# Designing an antibody Fv against a DUF1488 family protein from Comamonadaceae

Target sequence: MTLAFTSGRYSFTPFVNTHPQAGFIARLSIRSGQGVSSHDRVLTFSPHFGTEASALRYAFEQARLWLGARAGSIH

Starting Fv, numbered sequentially along each chain: VH: EVQLQQSGTVLARPGASVKMSCEASGYTFTGYYMHWLKKRPGQGLEWIGTITPGSGSASYNQRFKGKAKLTAVTSTSTAYMELSSLTNEDSAVYYCTRQNNDGIAHEAFDYWGQGTTLTVSS VL: DIQMTQTTSSLSASLGDRVTISCRASQDLDDWLTWYQQKPDGTVKLLIYYASNLASGVPSRFSGSGSGTDYSLTISNLEQEDVANYFCQQLDDNRATFGGGTKLEIK

A model of the two together, with the target as the first chain:
């Protein structure tokens, strides 16, 4: 059920929180670095979802968009 | 055109409660997180909390739990902050601001209200 | 919590100057660093997001740089309208922290 992946020095872990009124909230952990010098940053996205799967896919797609934006800036 | 219009200056006495507003226009109110911030003279901004306008769910800085209460009314596209048990330390300018939700701009606050000045004095 | 430090609280410069304002974070931000301009009337505008990207409508004489824990805002060819307070910000897990600000004055 996880769409976790790595790209370069980054590890991406989509995950979901539930809220009784909001449904499923998409979140993304971006870990950078290795070992003791690593750190996490968490993004919490505004859209709400009716299913855990759709929230996970949204967070995964946001990670891909972020990677694409970084690759575009190298051009 | 995105706008965040905040309510006017508030003068209050210690121990009172006040409720200030932030009316949004020019965008889909429920599509963005709204944040509230405190600015005292000579100090940096402090984050108070975040409201999810569609659900009314709020999260708070631990320092402001019990002090601040965030709500939103979607029919009028208005976010509210209530501050209770006021003291002189609550005298500040308070801002509402919208969190961007796109790409690498996601963590930026792209539009700000004009600020509401609260003065608490005996 | 991530602490944000701007050691220079005020800065005085002349029209046409190049100025640089520094911001240090207590931990690596991976370029998730944002700059704002607060005019004397209190209005706040986004200037730079993700360390170096100019926000819409911001003049190109503003630029952001840095990485890790050390970031800078540079204003080239200083103009009178640049009189403002400049501050940095990070957001993690929807929790924001801010630098103390650097007030820029024109002498």
């Amino acid at each position: 059920m996880t769409l976790a992946f790595t790209s370069g020095r980054y590890s991406f872990t989509p995950f979901v929180n539930t809220h009784p009124q909001a449904g499923f909230i998409a979140r993304l952990s971006i870990r950078s670095g290795q070992g003791v010098s690593s750190h996490d940053r968490v993004l919490t996205f505004s859209p709400h979802f009716g299913t855990e799967a759709s929230a996970l896919r949204y967070a995964f797609e946001q990670a891909r968009l972020w990677l694409g934006a970084r690759a575009g800036s190298i051009h | 055109e995105v706008q965040l219009q905040q309510s006017g200056t508030v003068l209050a006495r210690p121990g009172a409660s006040v409720k200030m507003s932030c009316e949004a226009s020019g965008y889909t109110f429920t599509g963005y997180y709204m944040h509230w911030l405190k600015k005292r003279p000579g100090q940096g901004l402090e984050w108070i909390g975040t409201i999810t306008p569609g659900s009314g769910s709020a999260s708070y800085n631990q320092r402001f739990k019990g002090k601040a209460k965030l709500t939103a009314v979607t029919s009028t596209s208005t976010a509210y902050m209530e501050l209770s048990s006021l003291t002189n330390e609550d005298s500040a300018v308070y801002y509402c601001t919208r969190q961007n939700n796109d790409g690498i701009a996601h963590e930026a606050f792209d539009y700000w209200g004009q600020g509401t000045t609260l003065t608490v004095s005996s | 919590d991530i602490q944000m430090t701007q050691t220079t609280s005020s800065l005085s410069a002349s029209l046409g100057d190049r100025v640089t304002i520094s911001c240090r974070a207590s931990q690596d931000l991976d370029d998730w660093l944002t700059w704002y301009q607060q005019k004397p009337d209190g209005t706040v505008k986004l200037l730079i997001y993700y360390a170096s990207n100019l926000a819409s409508g911001v003049p190109s004489r503003f630029s952001g740089s840095g990485s890790g824990t050390d970031y800078s805002l540079t204003i080239s060819n200083l103009e009178q309208e640049d009189v403002a307070n400049y501050f940095c910000q990070q957001l993690d897990d929807n929790r924001a922290t801010f630098g103390g600000g650097t007030k820029l004055e024109i002498k």

All structures and binding outcomes here are computer predictions, not measurements.

## Trial 1

Tyrosine goes in place of VL Asp93, which forms a salt bridge with target Arg27 and lies against Val42, hydrogen-bonding backbone to backbone. Is this variant a poorer binder than the starting design, our initial parent sequence?

Prediction: Yes, a poorer binder. It cannot be placed reliably on the target. Losing the charge that pairs with Arg27 is a plausible cause.

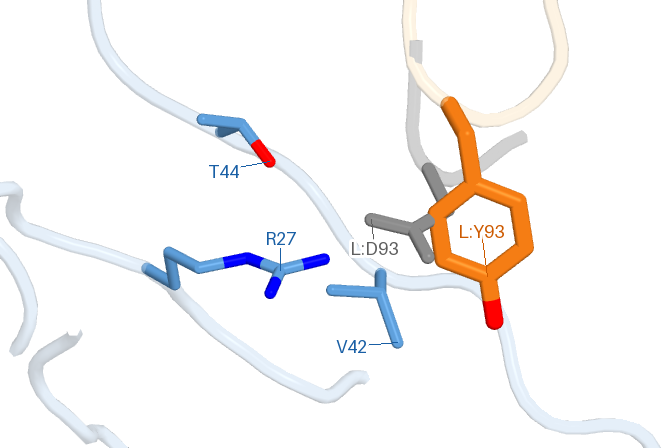
Tyrosine in place of VL Asp93 near target Arg27, Val42 and Thr44, with the old side chain gray, the new orange and the target blue. Dashes in these pictures mark polar contacts in a single prediction; only those that persist from model to model count as bonds in the text.

## Trial 2

VL takes methionine in place of Trp32, isoleucine in place of Asp92 and serine in place of Asn94. Trp32 rests against target Arg41, Leu43 and Trp66; Asp92 contacts Arg41 and hydrogen-bonds to Val42's backbone; Asn94 grazes Thr44. Do these substitutions improve the binder?

Prediction: It appears not; binding worsens greatly. No dependable pose emerges. Removing an aromatic ring and an acid beside Arg41 may be costly, but the effects cannot be separated.

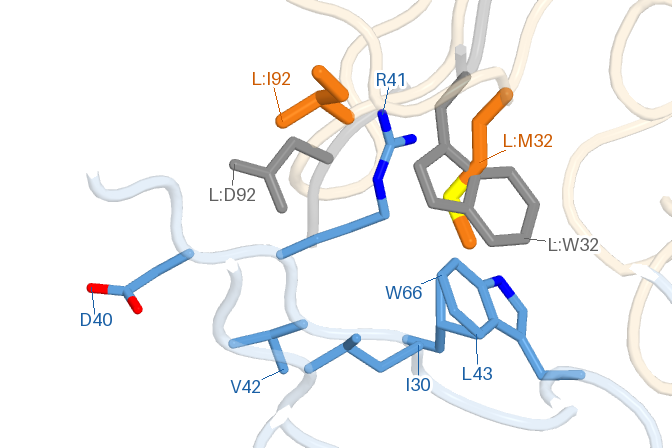
Methionine in place of VL Trp32 and isoleucine in place of VL Asp92, near target Arg41, Val42, Leu43 and Trp66.

## Trial 3

Serine goes in place of VH Tyr32, which only brushes target Ser46. Does the variant still hold onto the target as well as before?

Prediction: No, it holds on less well. Its position is uncertain, and so faint an original contact does not explain the loss.

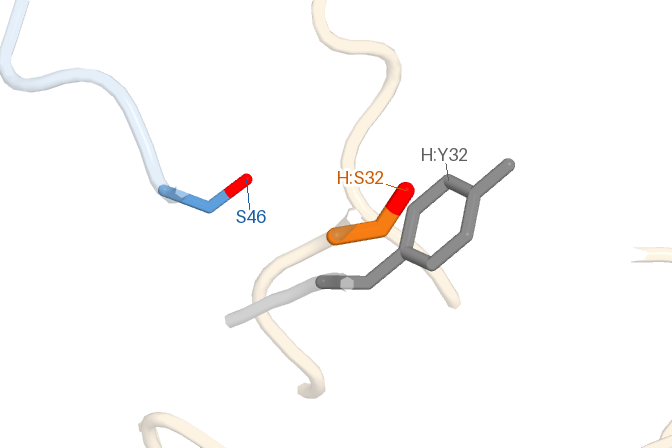
Serine in place of VH Tyr32, beside target Ser46.

## Trial 4

This trial puts histidine in place of VH Tyr33, tyrosine in place of VL Asp30 and glutamate in place of VL Asp92. Tyr33 covers target Thr44, Phe45 and Ser46, hydrogen-bonding to Phe45's backbone. Asp30 pairs with target Arg9, touches Tyr10 and hydrogen-bonds to Ser32 and His39. Asp92 meets target Arg41 and Val42. Do these substitutions strengthen binding?

Prediction: Yes, they strengthen it, and the variant becomes the parent sequence. The pose shifts: His33 hydrogen-bonds to Thr44's backbone and touches Ser46, Tyr30 leans on His39, and Glu92 skims Arg41. The backbones of VH Thr30 and Tyr32 gain hydrogen bonds to Ser46, while VL Tyr50 loses its bond to target Trp66. The new seating may fit better, though no single substitution can be credited.

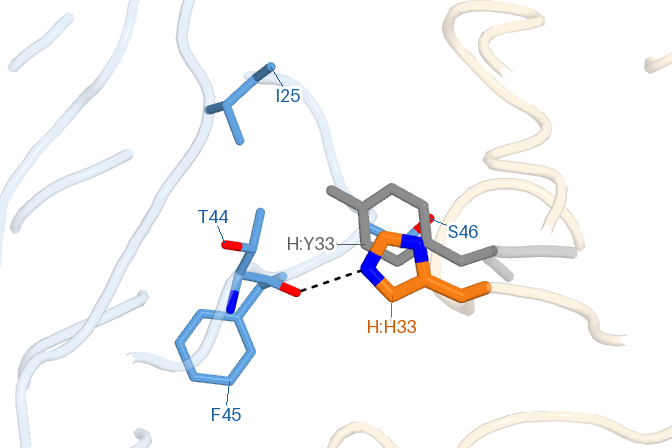
Histidine in place of VH Tyr33, near target Thr44, Phe45 and Ser46.

## Trial 5

Leucine goes in place of VH His106, a CDR-H3 residue lying against target Leu43 and Phe45. Is this variant a poorer binder than the parent sequence?

Prediction: No, it is a better binder, and is carried forward. Leu106 settles against target Trp66, and VH Asn101's backbone gains a hydrogen bond to Tyr58, although VL Trp32 loses touch with Leu43. A nonpolar side chain probably suits this hydrophobic patch better than polar histidine.

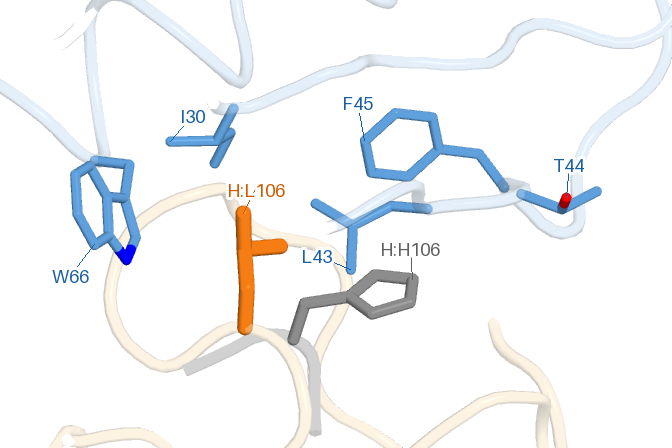
Leucine in place of VH His106, among target Leu43, Phe45 and Trp66.

## Trial 6

Serine goes in place of VH Gly31, which lightly touches target Ser46, Pro47 and Tyr58. Is the binder improved?

Prediction: It appears not; binding hardly changes, and the parent sequence stays. Ser31 makes the same faint contacts, while VH Asn101 loses a hydrogen bond to Tyr58. A small side chain seems to fit without adding anything.

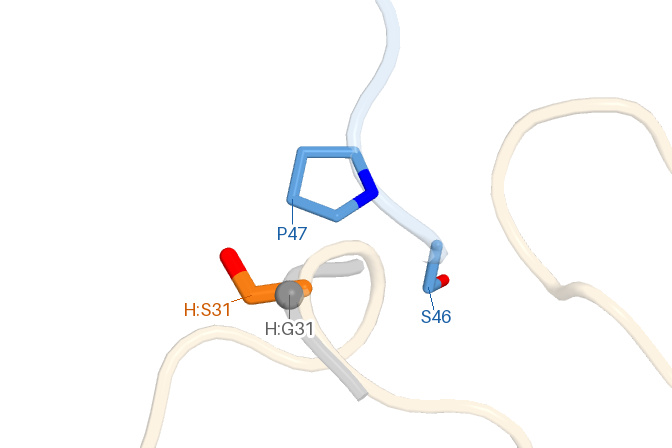
Serine in place of VH Gly31, near target Ser46 and Pro47.

## Trial 7

VL takes leucine in place of Tyr30, tyrosine in place of Trp32 and serine in place of Glu92. Tyr30 contacts target His39, Trp32 spans Ile30, Arg41 and Trp66, and Glu92 now rests against Arg41. Does the variant hold on as well as before?

Prediction: No, far less well. No trustworthy complex is found. Each side chain shrinks, which may leave the target's strands poorly covered, but this trial cannot apportion the loss.

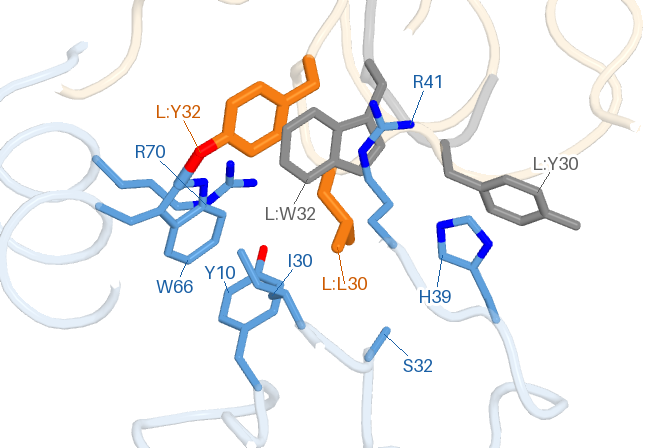
Tyrosine in place of VL Trp32 and leucine in place of VL Tyr30, near target Ile30, His39, Arg41 and Trp66.

## Trial 8

Proline goes in place of VH Gly31, at the fringe of target Ser46, Pro47 and Tyr58. Does this strengthen binding?

Prediction: No, binding gets weaker. Pro31 presses against Pro47, but VH Asn101 loses its contact with target Phe45 and its backbone bond to Tyr58. Since serine is tolerated, proline's rigid ring may be what disturbs the neighboring loop.

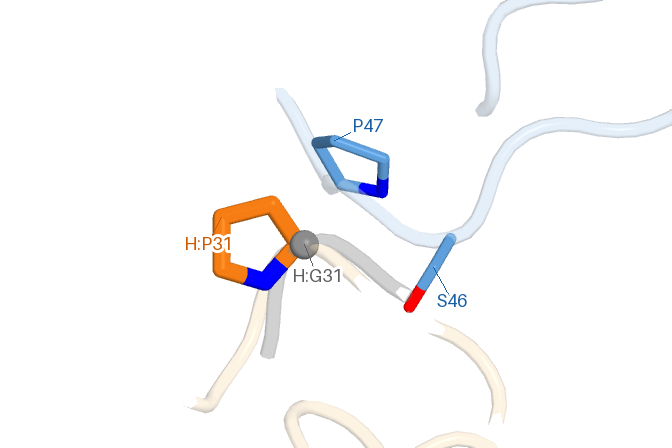
Proline in place of VH Gly31, near target Ser46 and Pro47.

## Trial 9

Tryptophan goes in place of VH Ile104, which sits against Ala69 on a target helix. Is the variant a poorer binder?

Prediction: Yes, a much poorer one. Its placement is unreliable. The bulky ring may simply not fit so close to the helix.

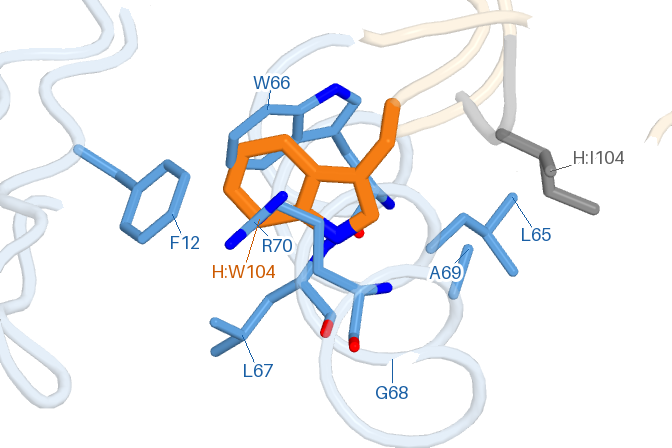
Tryptophan in place of VH Ile104, overlaid on the parent pose near target Leu65, Trp66, Ala69 and Arg70.

## Trial 10

This trial puts valine in place of VH Asp102, tryptophan in place of VH Gly103 and glutamine in place of VL Trp32. Asp102 grazes target Gln62 and Leu65, Gly103's backbone hydrogen-bonds to Gln62 and to Trp66's backbone, and Trp32 contacts Ile30, Arg41 and Trp66. Is the binder improved?

Prediction: It appears not; binding worsens sharply. The model finds no convincing arrangement. Crowding at the helix or losing the VL ring could each contribute.

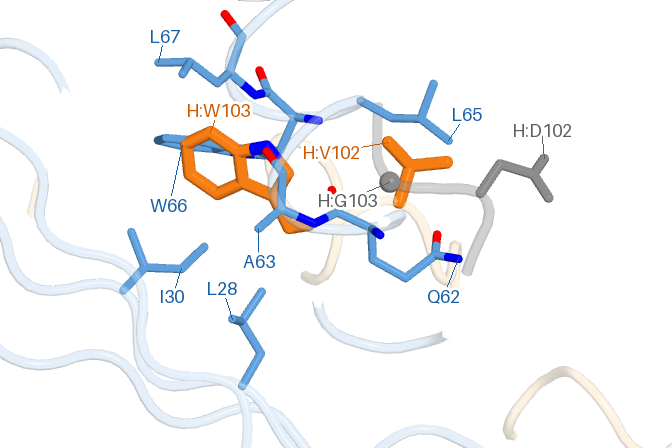
Tryptophan in place of VH Gly103 and valine in place of VH Asp102, overlaid on the parent pose near target Gln62, Leu65 and Trp66.

## Trial 11

Glutamine goes in place of VL Leu91, whose backbone hydrogen-bonds to target Arg41. Does the variant still hold on as well?

Prediction: Yes, about as well, and the parent sequence keeps leucine. Gln91 makes the same bond, probably because a backbone contact depends little on the side chain.

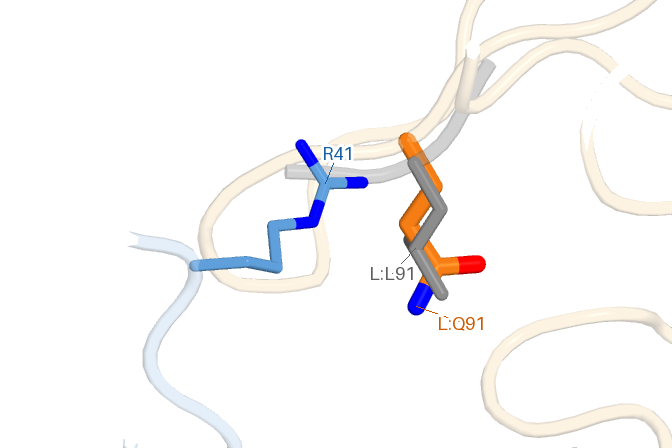
Glutamine in place of VL Leu91, beside target Arg41.

## Trial 12

Leucine goes in place of VL Tyr30, the ring against target His39, this time alone. Does it strengthen binding?

Prediction: No, binding gets much weaker. The pose becomes uncertain. Leucine offers neither tyrosine's flat ring nor the original aspartate's hydrogen bonding, so it may partner histidine poorly. This substitution could by itself account for trial 7.

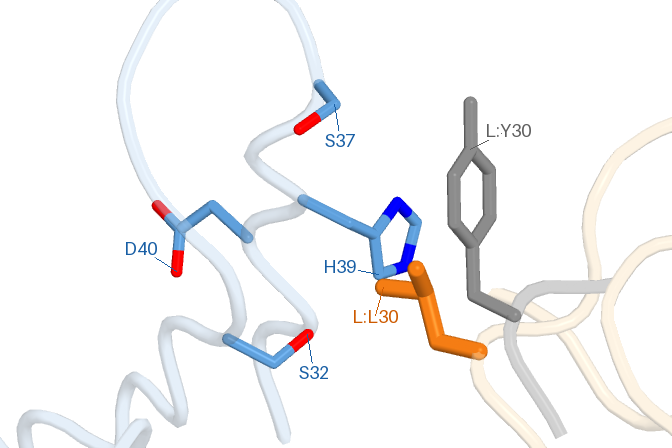
Leucine in place of VL Tyr30, overlaid on the parent pose near target Ser32, Ser37, His39 and Asp40.

## Trial 13

Serine again goes in place of VH Tyr32, whose backbone now hydrogen-bonds to target Ser46. Is the variant a poorer binder than the current parent sequence?

Prediction: No, it is a better binder, and becomes the parent sequence. Ser32 keeps the backbone bond, while VH Asn101 leaves target Phe45 and Tyr58 and bonds through its backbone to Gln62. Removing the ring may let CDR-H3 resettle. The opposite result in trial 3 suggests that this benefit depends on the intervening substitutions.

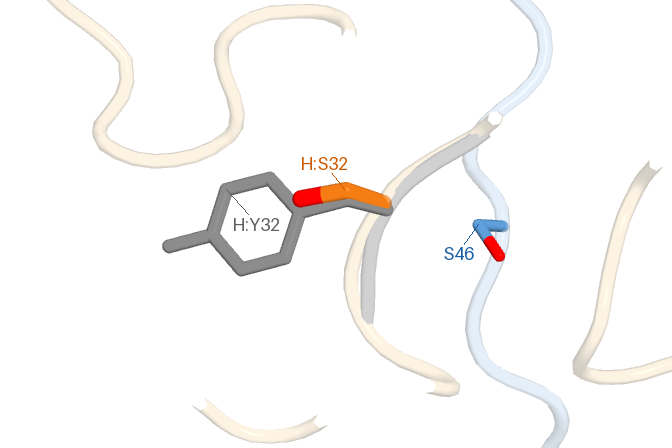
Serine in place of VH Tyr32, next to target Ser46.

## Trial 14

Threonine goes in place of VH Gly103, whose backbone bonds to target Gln62 and Trp66. Is the binder improved?

Prediction: It appears not; binding is far worse. The pose shifts and Thr103 merely brushes Gln62. VH Ile104 gains contact with Trp66, but VH Asn101's bond to Gln62 and VL Asp31's salt bridge with target Arg9 disappear. A side chain here probably keeps the backbone from approaching the helix.

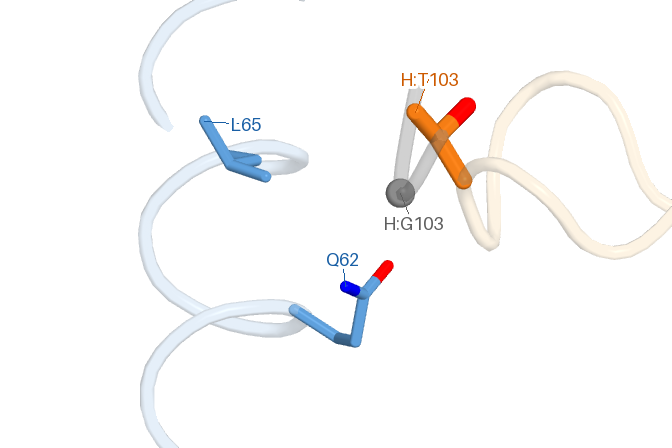
Threonine in place of VH Gly103, near target Gln62 and Leu65.

## Trial 15

This trial puts arginine in place of VH Ser32, asparagine in place of VH Gly103 and tyrosine in place of VL Leu91. The old residues bond through their backbones: Ser32 to target Ser46, Gly103 to Gln62 and Trp66, and Leu91 to Arg41. Does the variant hold on as well as before?

Prediction: No, far less well. Arg32 and Tyr91 keep their bonds, whereas Asn103 only grazes Gln62. That makes position 103 the leading suspect, though it is not isolated here.

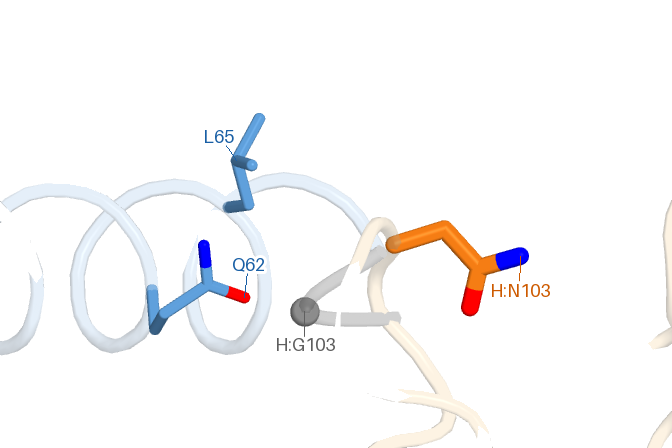
Asparagine in place of VH Gly103, near target Gln62 and Leu65.

## Trial 16

Leucine goes in place of VH Gly103, the backbone link to target Gln62 and Trp66. Does this strengthen binding?

Prediction: No, it weakens binding greatly. Leu103 rests on target Leu65 but loses glycine's hydrogen bonds; those from VH Asn101 to Gln62 and VL Asn53 to target Arg70 also vanish. Polar and nonpolar replacements fare alike, suggesting a need for glycine's smallness or flexibility.

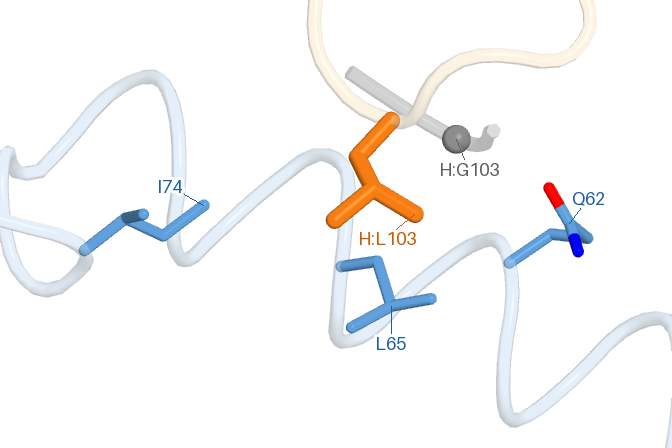
Leucine in place of VH Gly103, near target Gln62, Leu65 and Ile74.

## What the target wants from a binder

The best design comes from trial 13 and carries VH Ser32, His33 and Leu106 with VL Tyr30 and Glu92. It is predicted to bind far better than the start, with a confidently modelled interface.

Final sequence: VH: EVQLQQSGTVLARPGASVKMSCEASGYTFTGSHMHWLKKRPGQGLEWIGTITPGSGSASYNQRFKGKAKLTAVTSTSTAYMELSSLTNEDSAVYYCTRQNNDGIALEAFDYWGQGTTLTVSS VL: DIQMTQTTSSLSASLGDRVTISCRASQDLYDWLTWYQQKPDGTVKLLIYYASNLASGVPSRFSGSGSGTDYSLTISNLEQEDVANYFCQQLEDNRATFGGGTKLEIK

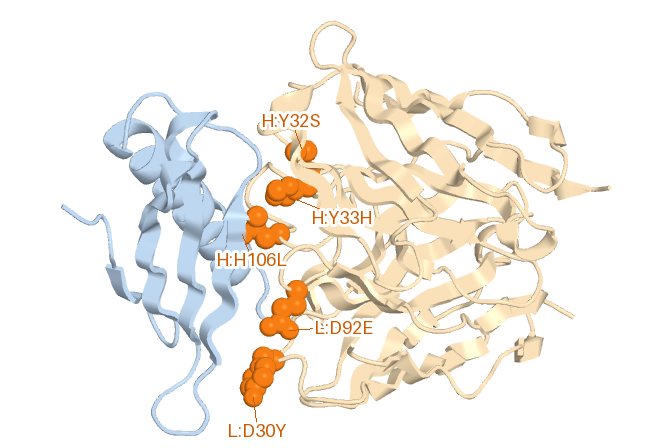
The final complex, with the target pale blue, the binder pale orange and side chains that differ from the start as orange spheres.

At the target helix bearing Gln62, Trp66 and Ala69, the predictions favor a close CDR-H3 backbone: glycine at VH 103, flanked by moderate hydrophobic side chains, isoleucine at 104 and leucine at 106. Around target Thr44 and Ser46, they favor backbone hydrogen bonds, with VH His33 and, in this pose, a small serine at VH 32.

Along the target's strands, they favor VL Tyr30 against His39, with Trp32 and an acidic residue at 92 beside Arg41, though the latter positions are never changed alone. VL Asp31 pairs with target Arg9, and VL Tyr50 contacts Tyr10, Trp66 and Arg70. VL 91 accepts leucine or glutamine, and VH 31 glycine or serine.

The predictions argue against adding a side chain at VH 103, tryptophan at VH 104, proline at VH 31, leucine at VL 30 and, at least in the starting design, tyrosine at VL 93.